The target is an acyl carrier protein from Actinomycetes, possibly a single domain of it: MNDSISARVRAIVGRLAKVDREIGGDDRLIEDLGLSSMALVELSVALESEFDLQPVGGDEAPADLATVADLEKLIAAAQSSATPAI

The starting binder is a nanobody of 121 residues: QVQLQESGGGLEQPGGSLRLSCATSGVTFRLYLMGWYRQAPGKQRELVATFFFGVFRIYADFVEGRFTISRDNAKNTVYLQMNGLRPEDTAVYYCHAVEYNPEDSEASEYWGQGTQVTVSS

The predicted pose of the binder on its target:
């Protein structure tokens, strides 16, 4: 199994954006993919389920998110910290 | 029910600044989106900035680094700091939130009443 975080994220984004082309890392969620507010919520729910993420608390520093690649980086960072060894 | 109350709009000069506030109450589950849209006369309502997926911020391209979305969780308030104002920023600004109910997989969208921002030409 060679699925990457990128491949899994882009599969979800592609399903929600309903574009008939490949999703690239430089695609902007709003301006290029046209995701509505409701699609952004569906994206959040799908990502939480796919990657077993918890909602981030308000104490963490905000991060800007514009592109699919930005989203992939944030998920990769969250996964490396979400399962500590014990 | 989620309730959103905006304040902070007004008249400003080009290059000036305003800070919008949106107080939130009545949240039962979690807000998956919380932010700002705007609508100028004759135009469709458009995203300005929103919190997404926790603490992540999405800005529309036209913001060009001039606006900053922030929040104070102790006050249940979200802010839009607007710097470098231009006449084309003239619009009604709406607070916007989407609450997701995981028990029935339903999202509910809420809008504030709107606050007018006018930037003189």
């Amino acid at each position: 199994m060679n699925d990457s975080i990128s491949a899994r994220v882009r599969a979800i984004v592609g399903r929600l954006a309903k574009v008939d082309r490949e999703i690239g890392g430089d695609d902007r969620l709003i301006e290029d993919l046209g995701l509505s507010s409701m699609a952004l919520v569906e994206l959040s729910v799908a990502l939480e389920s796919e990657f077993d993420l918890q909602p981030v608390g308000g104490d963490e520093a905000p991060a800007d998110l514009a592109t699919v690649a930005d989203l992939e980086k944030l998920i990769a960072a969250a996964q490396s910290s979400a399962t500590p060894a014990i | 029910q989620v309730q959103l109350q905006e304040s902070g709009g007004g008249l400003e000069q080009p290059g000036g600044s305003l800070r919008l506030s949106c107080a939130t109450s009545g949240v039962t589950f979690r807000l998956y989106l919380m932010g700002w849209y705007r609508q100028a006369p004759g135009k469709q309502r458009e995203l300005v900035a929103t919190f997404f997926f926790g603490v992540f911020r999405i800005y529309a391209d036209f913001v060009e680094g001039r606006f900053t979305i922030s929040r104070d969780n102790a006050k249940n308030t979200v802010y839009l700091q607007m710097n470098g104002l231009r006449p084309e920023d003239t619009a009604v600004y709406y607070c916007h939130a989407v609450e997701y109910n995981p028990e029935d997989s339903e999202a509910s969208e809420y809008w504030g009443q709107g606050t007018q921002v006018t930037v003189s030409s």

Residues are numbered sequentially along each chain, without an antibody numbering scheme. Every structure and binding effect described here is a computational prediction, not a measurement.

The site includes a helical face of the target, from S37 to E48, and an acidic loop leading into a short strand at A63 to L65. The nanobody's CDR1 and CDR3 lie against the helix, while CDR2 reaches from the helix to the strand. Each candidate is built on the baseline, the best design so far, and is compared with it.

The first candidate is R57Y, in CDR2. The binder's R57 rests against target P62, forms backbone hydrogen bonds with A63 and L65, and makes a salt bridge with D64. According to the prediction, the R57Y variant binds far worse than the baseline. Tyrosine keeps the backbone bonds and reaches the backbone of E60, but the salt bridge goes, and neighbouring binder residues lose contact with P62 and A63. Losing a positive charge beside this acidic stretch is the likely cost.

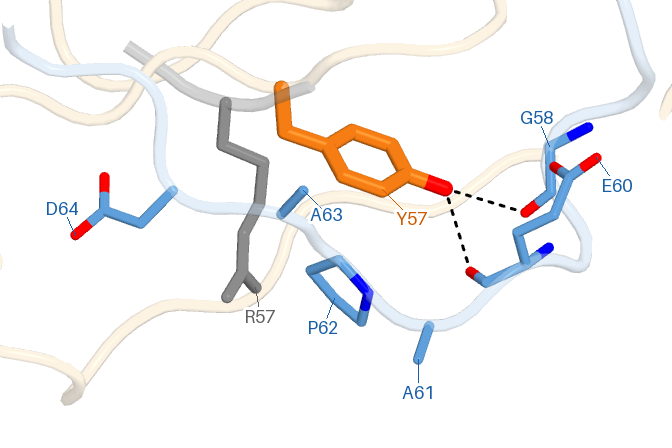
R57Y near target E60, P62, A63 and D64, with the old side chain in gray, the new one in orange and target residues in blue. The close-ups each come from a single predicted structure, whose polar contacts are dashed; the description keeps to bonds found in a majority of the models.

The next candidate pairs R57W, at the same D64 salt bridge, with E109D in CDR3, where the glutamate hydrogen-bonds to target S37. The binder bearing both is predicted to stick far worse than the baseline. Its placement on the target is too uncertain to read contacts from, and the effects of the two substitutions cannot be separated.

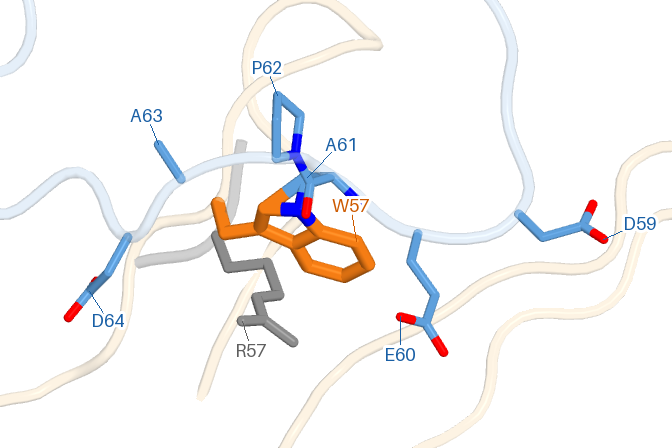
R57W beside the target stretch from D59 to D64.

R30G removes a CDR1 side chain that forms a salt bridge with target E48 and touches P55. Per the model, binding moves neither up nor down, and the baseline stays. Glycine makes no lasting contact, so this salt bridge appears to contribute little, perhaps because water competes for it.

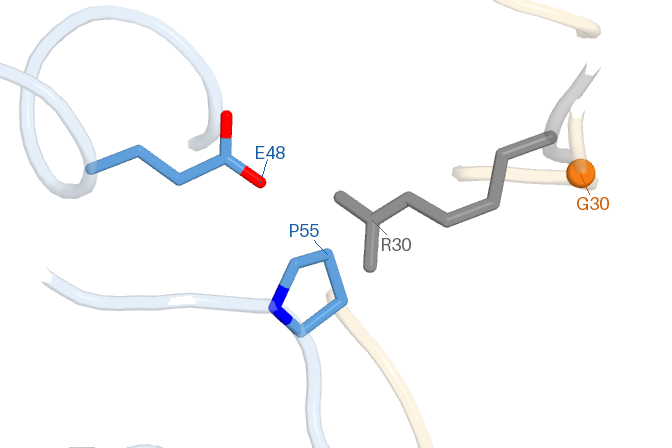
R30G with target E48 and P55.

V55G strips a CDR2 valine that leans on target V56 and P62 and shares a backbone hydrogen bond with A63. The prediction has this variant binding much like the baseline, which is kept. Glycine only grazes the loop, suggesting that the valine side chain adds little.

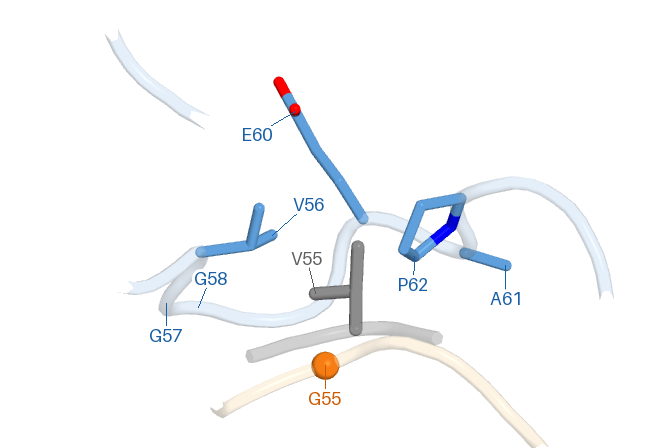
V55G beside the target loop, including V56 and P62.

F53S and I58V come together, both in CDR2. The binder's F53 lies against target S44, L47, E48 and L53, and its I58 against I30, L40 and L65. The binder bearing this pair is expected to stick worse than the baseline. Serine hydrogen-bonds to S44 and E48, while valine reaches only I30. The new polar bonds probably fail to repay the lost hydrophobic burial, though either substitution could be responsible.

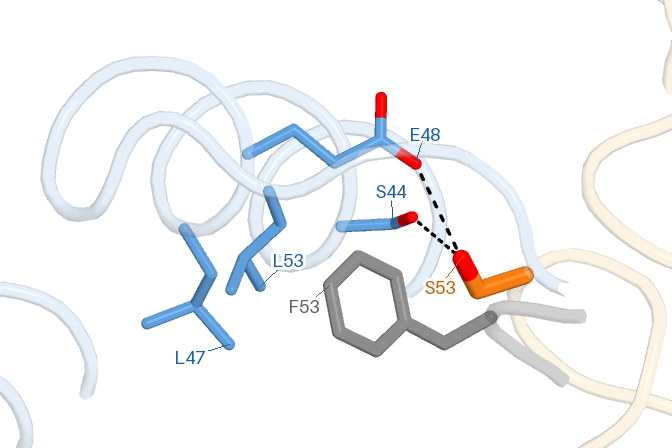
F53S with target S44, L47, E48 and L53.

Y59W enlarges a CDR2 residue that only brushes target E31 and D64. Modelled binding moves downward from the baseline. Tryptophan gains a hydrogen bond to D64, so the contacts do not explain the decline.

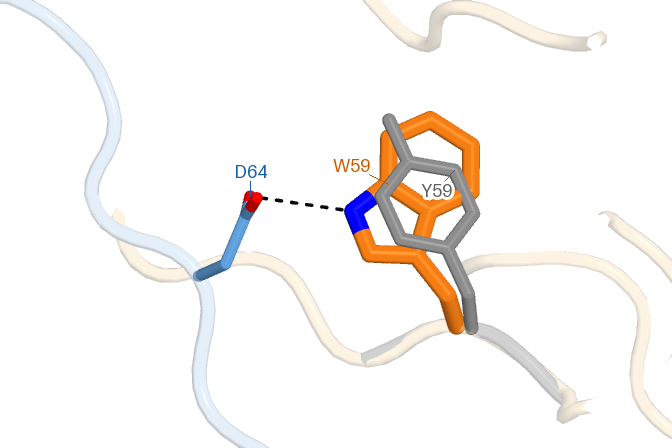
Y59W next to target D64.

V55Y returns to the valine beside target V56, P62 and A63, and is joined by A107P in CDR3, where alanine touches target M38. According to the prediction, this variant binds worse than the baseline. Proline adds contact with V41, while tyrosine touches only V56 and loses the backbone bond to A63. The ring may fit the loop poorly, or proline may constrain CDR3.

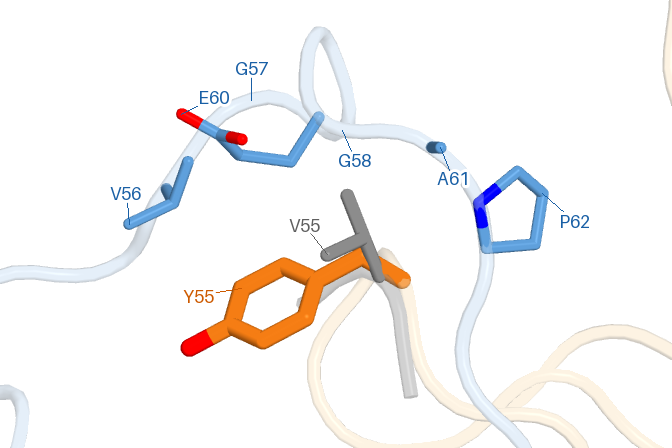
V55Y beside the target loop from V56 to P62.

F53R replaces the ring lying against target S44, L47, E48 and L53. The binder bearing F53R is predicted to stick better, and becomes the baseline. Arginine forms a salt bridge with E48, hydrogen-bonds to S44 and the backbone of Q54, and touches V56, while the binder's R30 gives up its own bridge to E48. Arginine probably suits this spot because its long stem can still pack while its charged tip serves the polar groups nearby.

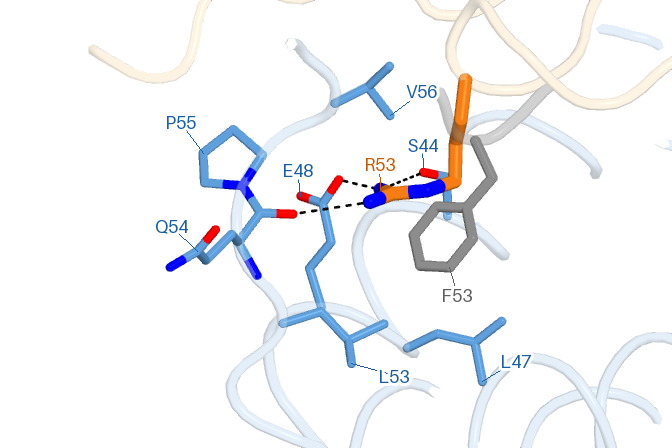
F53R among target S44, E48, Q54 and V56.

R57T puts a short polar residue in place of the arginine that touches target P62, pairs with the strand and bridges to D64. Per the model, binding falls far below the baseline. Threonine retains only the backbone bond to L65, and the binder's V55 loses its bond to A63. As with tyrosine, the missing charge seems costly, and the strand pairing frays too.

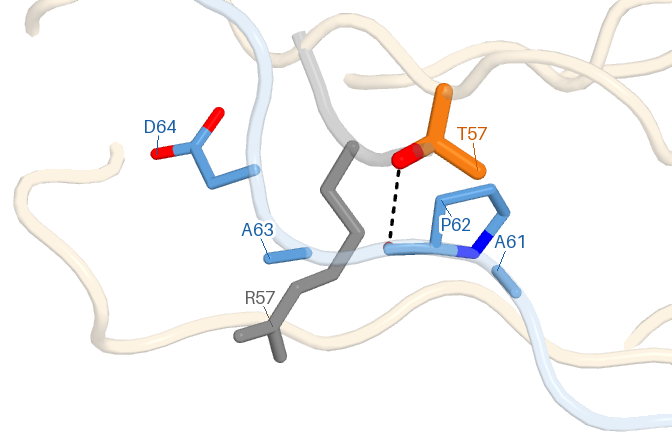
R57T with target A61, P62, A63 and D64.

L33N and R53K are tested together. The binder's L33, in CDR1, covers target S37, L40 and V41, and its R53 engages S44, E48, Q54 and V56. The variant is computed to bind far worse than the baseline. Asparagine hydrogen-bonds to S37 but leaves L40 and V41. Lysine keeps the E48 salt bridge but trades Q54 and V56 for the terminal I86. Placing a polar group over a hydrophobic patch is a plausible cause, although lysine may share the blame.

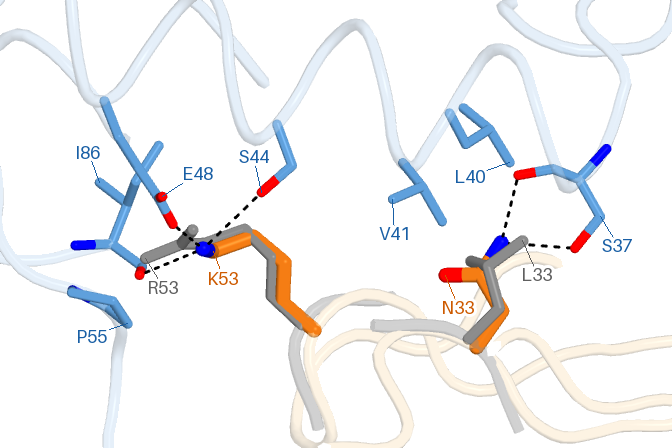
R53K and L33N with target S37, L40, V41, S44, E48 and I86.

L33Y changes that same leucine over target S37, L40 and V41, this time alone. The binder bearing L33Y is expected to stick worse than the baseline. Tyrosine still meets S37 and L40 but not V41, and the binder's E109 loses its hydrogen bond to S37. Both replacements at position 33 give up these contacts, which suggests that leucine's shape matters.

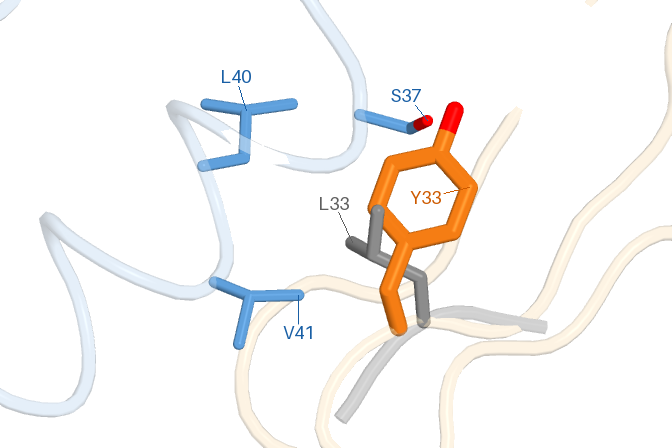
L33Y with target S37, L40 and V41.

R53E reverses the charge of the residue that bridges to target E48 and bonds to S44 and Q54. Predicted binding moves downward from the baseline. Glutamate keeps a hydrogen bond to S44 but sits near the like charge of E48. Repulsion probably contributes, even though the binder's R30 resumes its salt bridge there.

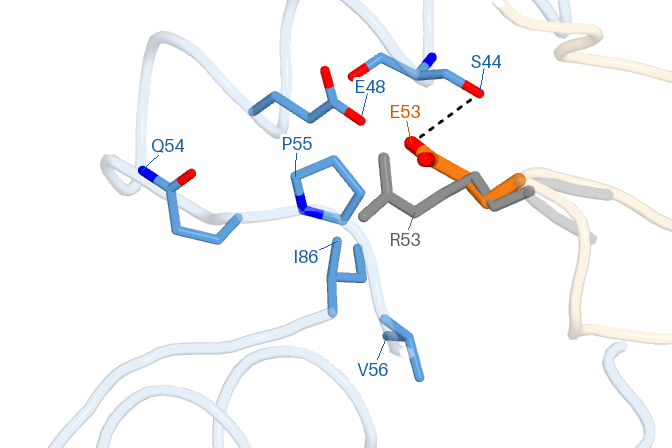
R53E with target S44, E48, Q54 and V56.

R53L and R57I replace the arginines paired with target E48 and D64, respectively. According to the prediction, this variant binds worse than the baseline. Leucine settles against S44, L47 and E48, and isoleucine keeps P62 and the backbone bonds to A63 and L65. The lost salt bridges are the likely cost. The drop is milder than with other replacements of R57, so charge is probably not all that matters there.

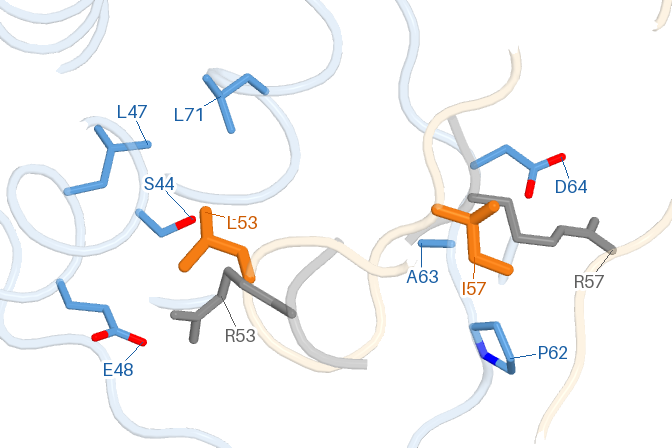
R53L and R57I with target S44, L47, E48, P62, A63 and D64.

F56I alters a CDR2 ring that now touches target A63, L65 and L74. The binder bearing F56I is predicted to stick better, and is carried forward with F53R as the baseline. Isoleucine keeps L65 and L74 and releases A63, while the binder's V55 gains contact with D59. The contacts offer no clear explanation, but a compact branched side chain may fit these leucines more comfortably.

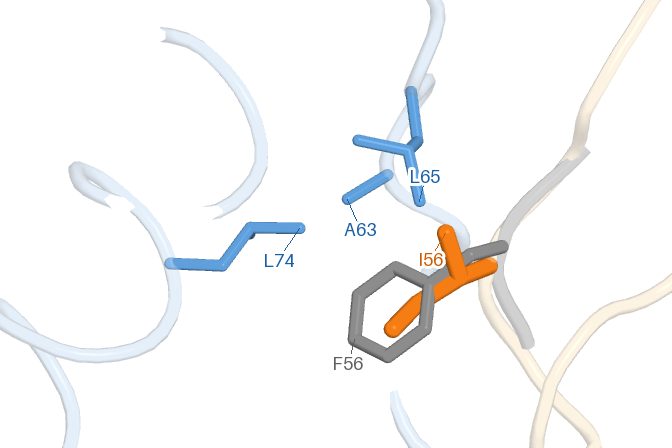
F56I with target A63, L65 and L74.

F52V shrinks a CDR2 residue nestled among target L40, L43, S44 and L65. Per the model, binding moves downward from the baseline. Valine scarcely reaches L40 and S44, and new hydrogen bonds from the binder's Y37 and H96 to target S37 do not compensate. This hydrophobic hollow probably needs a large side chain to fill it.

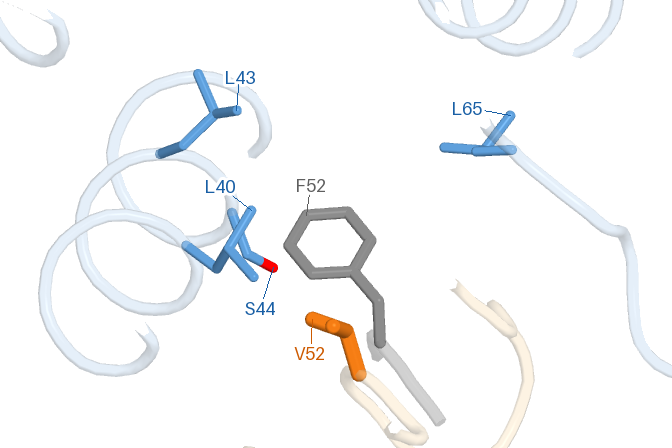
F52V with target L40, L43, S44 and L65.

Y32H and V55S arrive as a pair. The binder's Y32, in CDR1, spans target V41, S44, V45, E48 and V56 and hydrogen-bonds to E48, while its V55 touches D59 and bonds to the A63 backbone. The variant is computed to bind better, and both substitutions enter the baseline. Histidine sits against V41 and hydrogen-bonds to S44. Serine keeps the A63 bond and adds hydrogen bonds to E60 and the backbone of G58. Elsewhere, the binder's R30 regains its bridge to E48. A small hydroxyl plausibly suits the polar loop, but neither substitution can be credited alone.

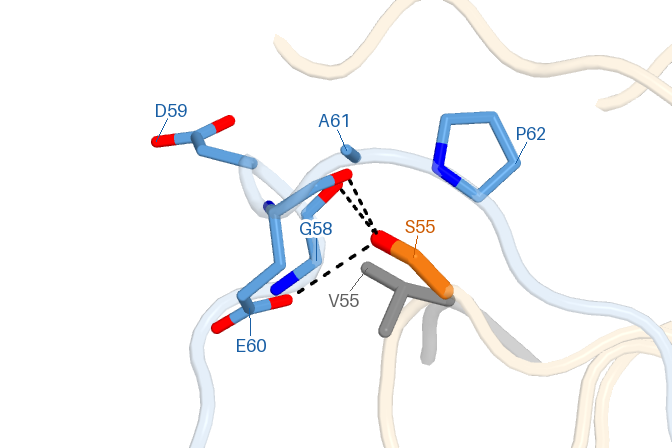
V55S beside the target loop from G58 to P62.

H32V replaces the histidine that touches target V41 and hydrogen-bonds to S44. The binder bearing H32V is predicted to stick about as well as the baseline, which is retained. Valine touches only V41, so the bond to S44 appears dispensable.

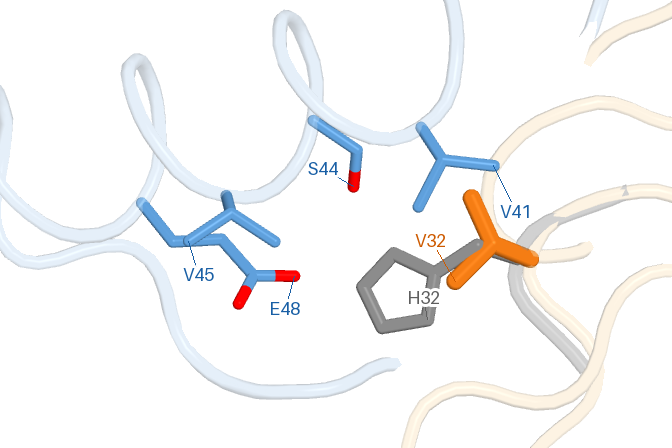
H32V with target V41, S44, V45 and E48.

The best design overall carries Y32H, F53R, V55S and F56I. It is predicted to bind far better than the starting nanobody, with a confidently modelled interface.

Its sequence is: QVQLQESGGGLEQPGGSLRLSCATSGVTFRLHLMGWYRQAPGKQRELVATFFRGSIRIYADFVEGRFTISRDNAKNTVYLQMNGLRPEDTAVYYCHAVEYNPEDSEASEYWGQGTQVTVSS

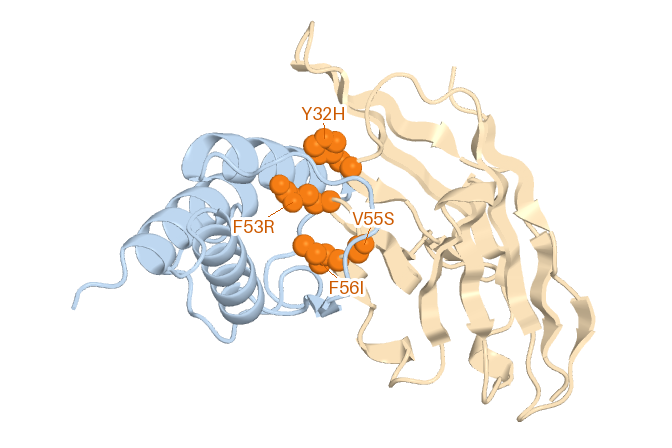
The final complex, with the target in pale blue, the binder in pale orange and side chains that differ from the start as orange spheres.

The predictions favor a binder whose CDR2 carries the interface, with a hydrophobic centre flanked by positive charges. In the centre, they favor a large aromatic residue at binder position 52 against target L40, L43 and L65, leucine at 33 over L40 and V41, and isoleucine at 56 against L65 and L74. I58 also covers this patch, though it is never varied alone. On the flanks, they favor arginine at 53 facing E48 and arginine at 57 facing D64, with backbone pairing to A63 and L65 intact.

Binder positions 30 and 32 appear more forgiving, and position 55 accepts small residues, with serine able to hydrogen-bond to the target loop. The predictions argue against replacing R57, placing an acid at 53, shrinking F52, putting tyrosine at 33 or tryptophan at 59, and trading hydrophobic packing for extra hydrogen bonds.